# Mutating a minibinder against a COQ10 START domain protein

A tryptophan sits beside a proline in one loop of the target, a coenzyme Q-binding protein COQ10 START domain-containing protein. With nearby phenylalanines and helices, it forms the site for a 73-residue minibinder that presents two helices. Every structure and outcome here is a computed prediction, untested by experiment.

Target sequence: MPTHAEKRFIAHTPEQMFNLVAAVDLYPEFLPWCTGAIIRYRDKELLLADLKVGFGPFKEVFGSRVELYKSENKIIVTYDRGPLKYLSNQWLFIPDPKGCIIDFFVDFEFKSRIMQKAMGLVFNEAVQKMVSAFVKRADFCYSENYKKIQK

Starting binder: DDDDDEEEAAEILLYEMVLRAAVPLFRIHQYYAAQAFARGDREGLRAALRGFQDGMDIVYERARRIVRRLFRQ

Structure prediction before any mutation:
């Protein structure tokens, strides 16, 4: 049962990072494996979303329950429906004078033993690259705005 | 029984080969997509995302052939 936790500094505000991660419908724009995203429900504290994942033999829809704790700069993702037994994912954006620290955690298990074994061999690197994709997206979205907002 | 174990091993190897290739391909194409996005180059963005899909299709087809050869002599 693989887990991944990391902390990473980024020169963007906690609010910028929170909004970027919460914009699940935009994931197909920068995650090449994400072929679609549908928001089934949205309010200030909750998103229910379906993410289509496709590449090679993998064609799946992941139903996610996304809890938004904006005042805490925290996003908790759990599993609604799809190929997983469970999903536990947390994003926390800790304020820093020069930006924020991303505190990321994920733990999941596939229903398929075959998928679980295959994923376990690449899990940490795959998750690290996924987090890096959000960092790169933020760098391109916010770099000029972040400098202009510095006061 | 024994055939089921061998079919399972073949499928695990196939998925492993595909996933191991997916990690570096994802990184490369995400980088190109991010650059195209930063330039406002919508055609470049779509091409980078499609390039990942096309690359993974090639990887998958090659992996299937390798696995078939290893397990179906």
């Amino acid at each position: 049962m693989p887990t991944h936790a990391e902390k990473r500094f980024i020169a963007h505000t906690p609010e910028q990072m929170f909004n970027l991660v919460a914009a699940v419908d935009l994931y197909p724009e920068f995650l090449p494996w994400c072929t679609g995203a549908i928001i089934r429900y949205r309010d200030k504290e909750l998103l229910l979303a379906d993410l289509k994942v496709g590449f090679g033999p993998f064609k799946e829809v992941f139903g996610s329950r996304v809890e938004l704790y904006k005042s805490e700069n925290k996003i908790i993702v759990t599993y609604d429906r799809g190929p997983l037994k469970y999903l536990s994912n947390q994003w926390l954006f800790i304020p820093d004078p020069k930006g924020c620290i991303i505190d990321f955690f994920v733990d999941f298990e596939f229903k398929s033993r075959i998928m679980q074994k295959a994923m376990g061999l690449v899990f940490n690197e795959a998750v690290q690259k996924m987090v890096s994709a959000f960092v790169k997206r933020a760098d391109f979205c916010y770099s000029e705005n972040y400098k202009k907002i510095q006061k | 029984d024994d055939d089921d174990d061998e079919e399972e091993a073949a499928e695990i190897l196939l998925y492993e080969m595909v996933l191991r290739a997916a990690v570096p391909l994802f990184r490369i194409h995400q980088y190109y997509a991010a650059q195209a996005f930063a330039r406002g180059d919508r055609e470049g963005l779509r091409a980078a995302l499609r390039g990942f899909q096309d690359g993974m299709d090639i990887v998958y087809e090659r992996a299937r052939r390798i696995v078939r050869r290893l397990f179906r002599q």

Each round mutates the baseline, the best binder so far, and is compared with it.

## The middle of helix 1 and its neighbors

Round 1: what does E16L do?

Prediction: Binding is much weaker, and the baseline stays. Binder Glu16 rests against target Leu121, but with leucine the binder cannot be placed reliably. A nonpolar neighbor would seem to suit leucine, so the contacts do not explain this.

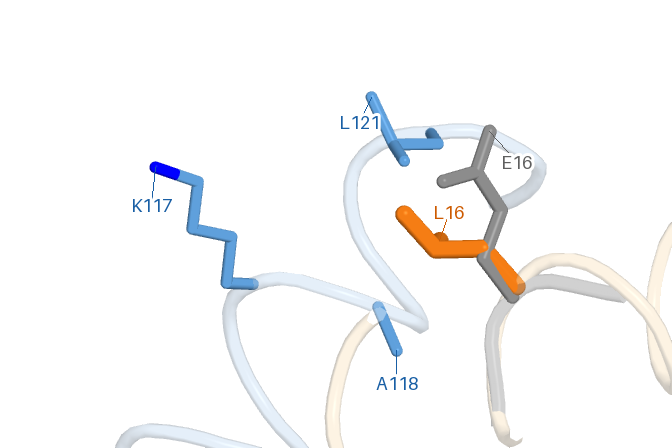
E16L overlaid on the earlier pose near target Ala118 and Leu121, with the old side chain gray, the new one orange and target residues blue. Here and below, any dashes link polar atoms that lie close in one sampled model; the description keeps to bonds found in a majority of the models.

Round 2: how do F26K and F52Y fare together?

Prediction: The modelled interaction gets far weaker, leaving no dependable pose, and both are dropped. Both binder phenylalanines cover target Pro32 and Trp33. A charge or a hydroxyl may be costly in this nonpolar cluster, though the two effects cannot be separated.

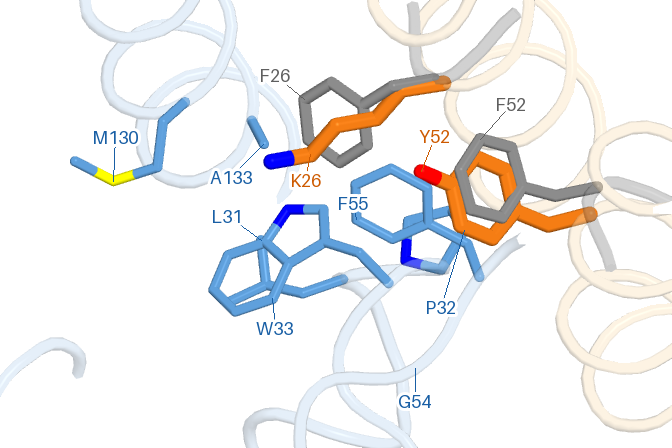
F26K and F52Y overlaid on the earlier pose around target Pro32, Trp33 and Phe55.

Round 3: what about F26T alone?

Prediction: Binding is greatly reduced, so Phe26 stays. Its ring reaches from target Leu31, Pro32 and Trp33 across to Lys129 and Ala133. Threonine is probably too small to span that gap, and the binder's position becomes uncertain.

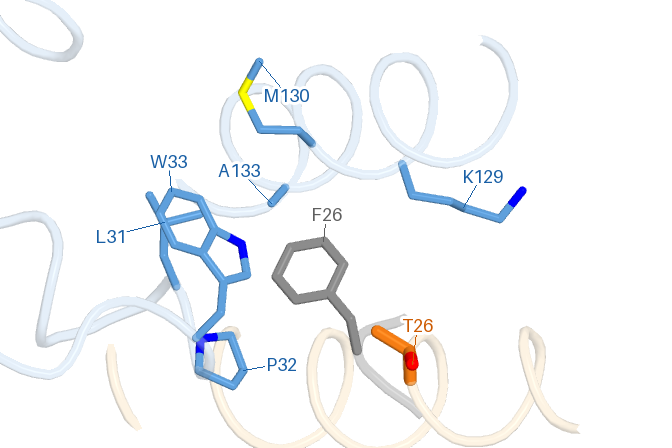
F26T overlaid on the earlier pose near target Pro32, Trp33 and Ala133.

Round 4: what follows from V23Y?

Prediction: Binding is much weaker, and the mutation is discarded. Binder Val23 nestles against target Glu125, Ala126 and Lys129. The tyrosine variant has no convincing pose, perhaps because a large, rigid ring crowds that helix.

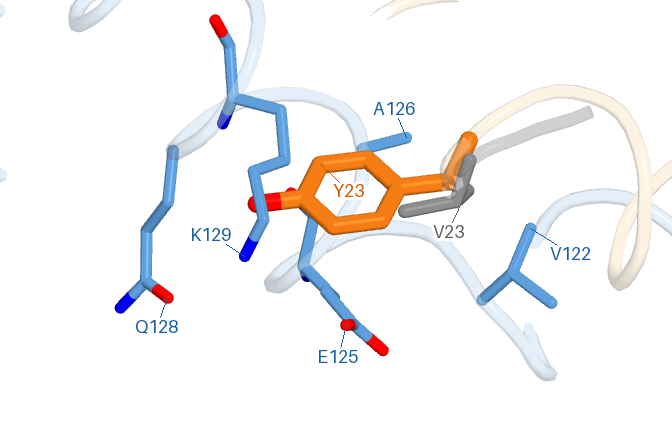
V23Y overlaid on the earlier pose beside target Glu125, Ala126 and Lys129.

Round 5: what happens with E16D and D57E?

Prediction: The modelled interaction gets far weaker, and neither is kept. Binder Glu16 touches target Leu121, while binder Asp57 only grazes target Gly56. Both mutations preserve charge, and the contacts offer no clear reason why the pose becomes unreliable.

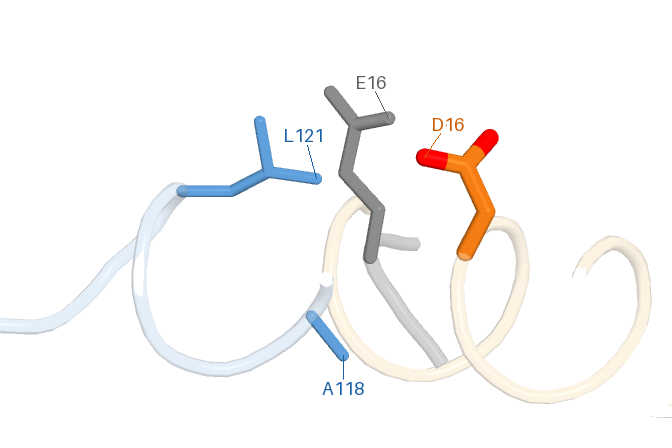
E16D near target Ala118 and Leu121.

## Around the target's Phe55 and Pro57

Round 6: how does the binder respond to V18L and Y60M?

Prediction: Binding is sharply reduced, and the baseline holds. Binder Val18 meets target Pro57 and Phe58, and binder Tyr60 lies over target Gly56 and Pro57. Extra bulk at 18 or loss of the ring at 60 could explain why no clear pose remains.

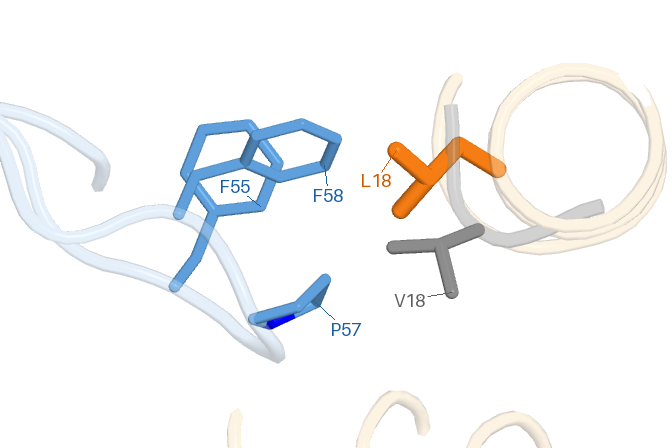
V18L overlaid on the earlier pose near target Pro57 and Phe58.

Round 7: and L19I with M56A?

Prediction: Binding is far weaker, so both are set aside. Binder Leu19 fits among target Phe55, Phe58, Ala118, Met119 and Val122, and binder Met56 also covers Phe55. Isoleucine branches closer to the backbone and alanine removes bulk, so either might loosen this packing. The variant cannot be positioned with confidence.

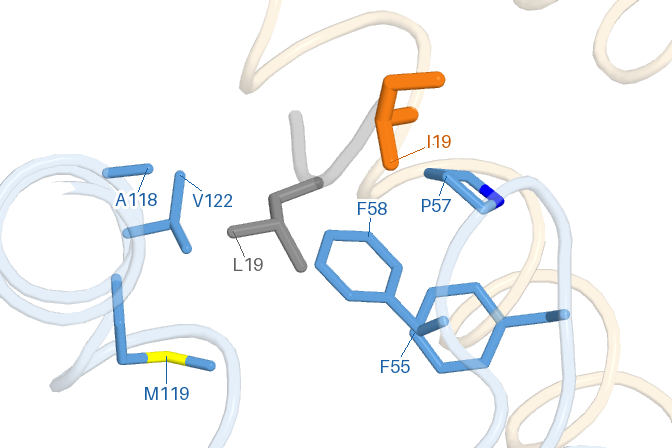
L19I overlaid on the earlier pose among target Phe55, Phe58, Met119 and Val122.

## From the target's Pro32 to Phe140

Round 8: what does L49I do in helix 2?

Prediction: Binding is improved, and L49I enters the baseline. Leu49 touches target Glu29 and Pro32, whereas Ile49 touches only Pro32, which binder His29 now reaches too. The altered branching may let the binder settle more snugly around the proline.

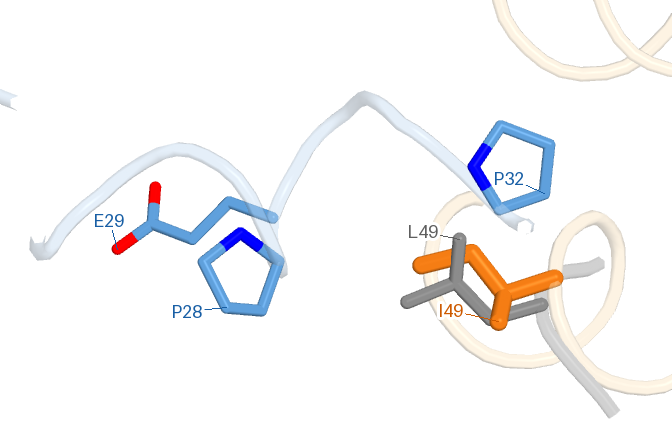
L49I beside target Glu29 and Pro32.

Round 9: what comes of R20K with F37Y?

Prediction: The modelled interaction gets stronger, and both carry forward. Binder position 20 shifts from target Val122 to Leu121. In the baseline, binder Phe37 touches only target Phe140, while Tyr37 adds Lys136 and Arg137, polar neighbors that may suit its hydroxyl. Binder Glu16 also gains target Ala118, and binder Val23 gains target Val122 and Ala126. Neither mutation can be credited alone.

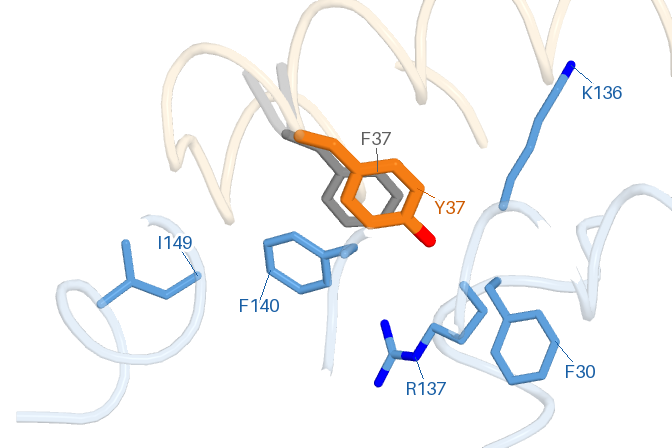
F37Y near target Lys136, Arg137 and Phe140.

Round 10: how do H29K and Q53D fare?

Prediction: Binding is greatly reduced, and the baseline stands. Binder His29 leans on target Pro32, and binder Gln53 hydrogen-bonds to the backbone of target Pro32 and Gly54. Aspartate is shorter and cannot donate hydrogen bonds, a plausible reason for the uncertain pose, though the lysine may contribute.

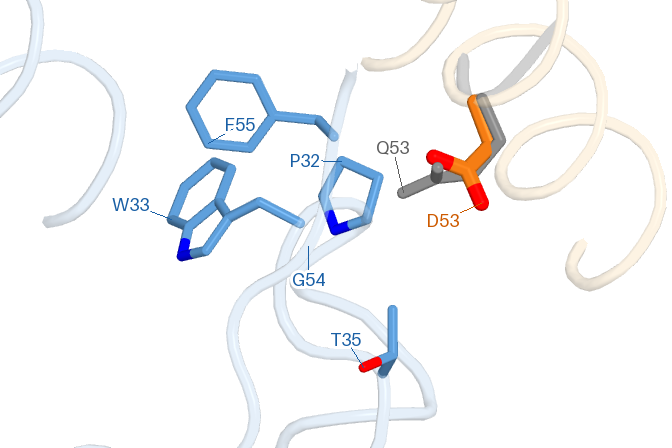
Q53D overlaid on the earlier pose near target Pro32 and Gly54.

## The binder's aromatic side chains

Round 11: what is the effect of Y15H and E16Q?

Prediction: The modelled interaction gets much weaker, and both are rejected. Binder Tyr15 bridges target Pro57 and Met115, while binder Glu16 meets target Ala118 and Leu121. No trustworthy pose emerges. Histidine may cover less nonpolar surface, but losing the glutamate could matter too.

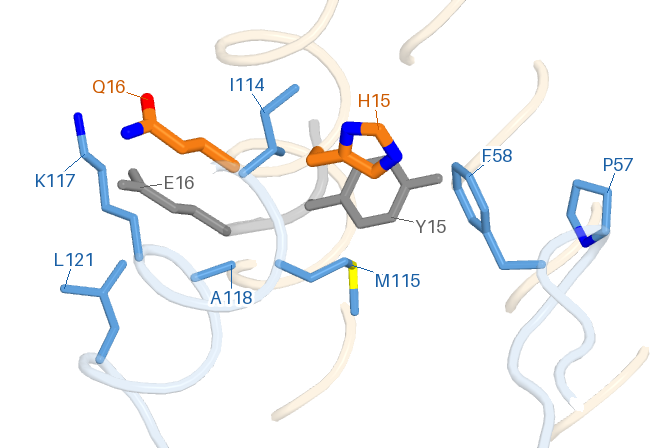
Y15H and E16Q near target Pro57, Met115, Ala118 and Leu121.

Round 12: what does F26Y do?

Prediction: Binding is weaker, so the baseline keeps Phe26. Tyrosine still touches target Pro32 and Trp33 but loses Lys129, Met130 and Ala133. Binder Val23 also loses target Val122 and Ala126, and binder Arg27 stops packing against Lys129. The hydroxyl seems to ease the binder away from the target helix.

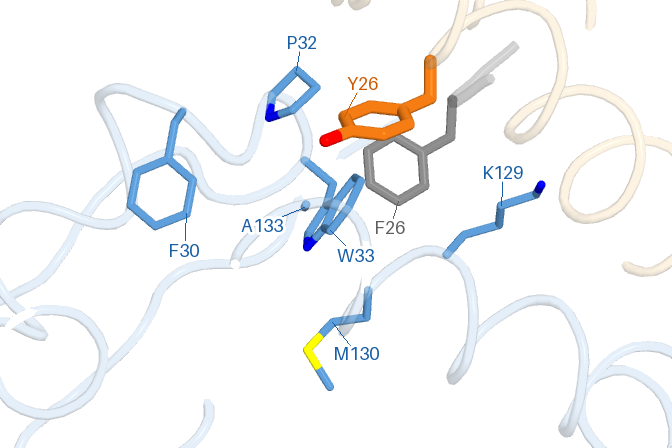
F26Y among target Pro32, Trp33, Lys129, Met130 and Ala133.

Round 13: what about F26I with F52I?

Prediction: Binding is far weaker, and neither is retained. Both binder rings press on target Pro32 and Trp33, with Phe52 also reaching target Phe55. The isoleucine variant has no settled pose, suggesting that nonpolar character is not enough and that ring size or flatness matters at one or both positions.

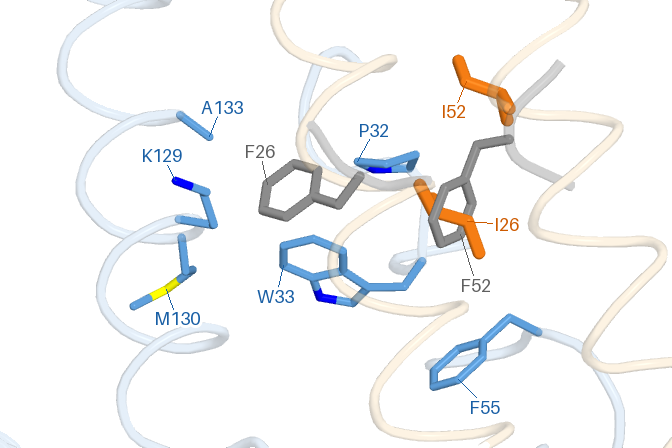
F26I and F52I overlaid on the earlier pose around target Pro32, Trp33 and Phe55.

## Along the target's helices

Round 14: what does V23L do?

Prediction: Binding is essentially unchanged, and the baseline stays. Leucine keeps target Glu125 and Ala126 and trades Val122 for Lys129. Meanwhile binder Arg27 loses its salt bridge to Glu125 and its packing on Lys129, so gains and losses may cancel.

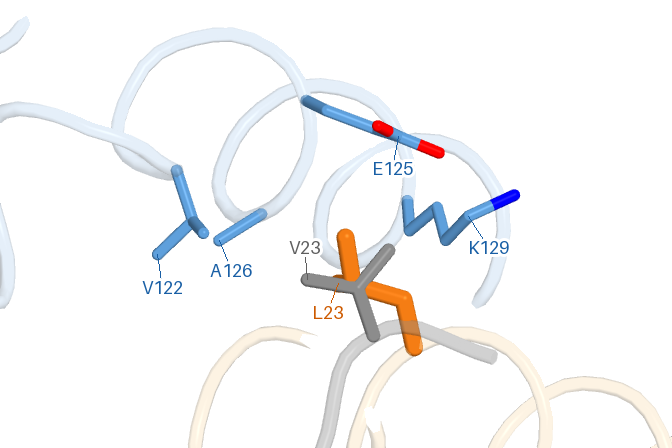
V23L beside target Val122, Glu125, Ala126 and Lys129.

Round 15: and V23L together with R27D?

Prediction: Binding is stronger, and both join the baseline. Binder Arg27 pairs with target Glu125 but lies near the similarly charged target Lys129. Asp27 instead forms a salt bridge with that lysine, while binder Leu23 reaches Lys129 and keeps target Val122. Since V23L alone makes little difference, the charge reversal probably drives the gain, at least alongside Leu23.

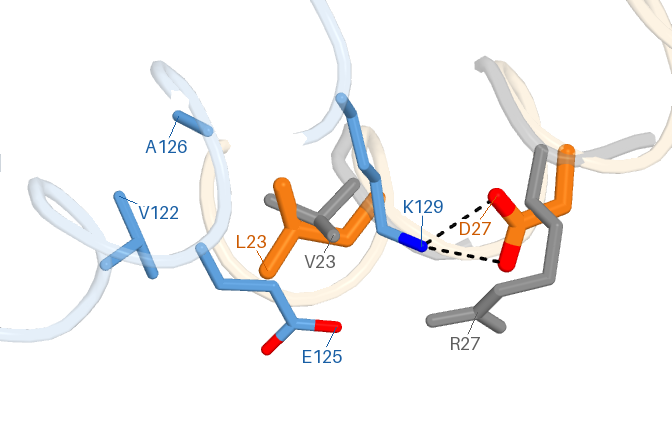
V23L and R27D near target Val122, Glu125 and Lys129.

Round 16: what happens with Y15M and M56R?

Prediction: The modelled interaction gets much weaker, and both are dropped. Binder Tyr15 spans target Pro57, Phe58, Ile114 and Met115, and binder Met56 covers target Phe55. Removing the ring or putting a charge against Phe55 could each account for the lack of a credible pose.

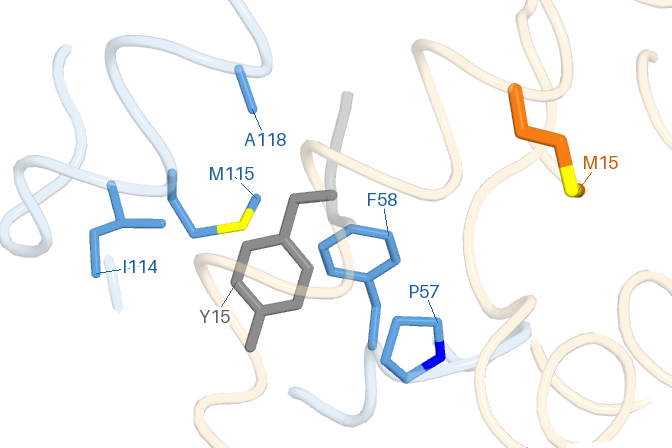
Y15M overlaid on the earlier pose among target Pro57, Phe58, Ile114 and Met115.

## The whole interface

The best design is the round 15 baseline, carrying R20K, V23L, R27D, F37Y and L49I. Its predicted binding is far stronger than the starting binder's, and its interface is modelled with confidence.

Final binder: DDDDDEEEAAEILLYEMVLKAALPLFDIHQYYAAQAYARGDREGLRAAIRGFQDGMDIVYERARRIVRRLFRQ

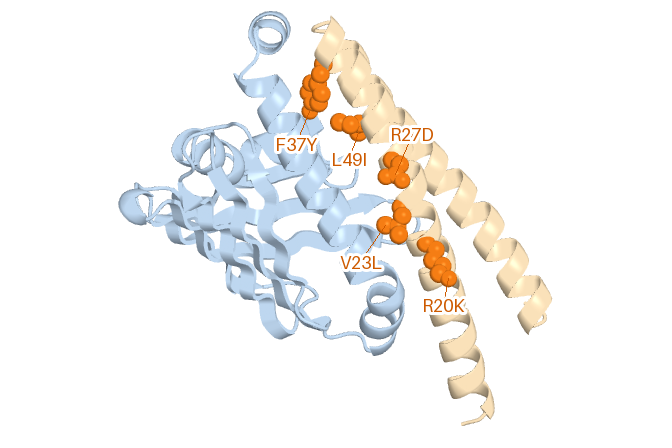
The final complex, with the target pale blue, the binder pale orange and the side chains that differ from the start as orange spheres.

What does this target want from a binder? The predictions favor phenylalanine at binder positions 26 and 52, over target Pro32 and Trp33, with Ile49 alongside and Gln53 hydrogen-bonding to the backbone. Around target Phe55, Pro57 and Phe58, they favor keeping the binder's aromatic Tyr15 and Tyr60 and nonpolar Val18, Leu19 and Met56. Apart from Phe26 and Ile49, the evidence for these comes from paired mutations.

Facing the target helices, they favor Glu16, valine or leucine at 23, and an acidic side chain at 27, alongside Leu23, to pair with target Lys129. Tyr37 near target Arg137 and Phe140 is favored in combination with Lys20.

The predictions argue against a bulky ring at 23, a smaller or more polar side chain at 26, and probably a positive charge at 27. Even conservative substitutions in the nonpolar center deserve caution.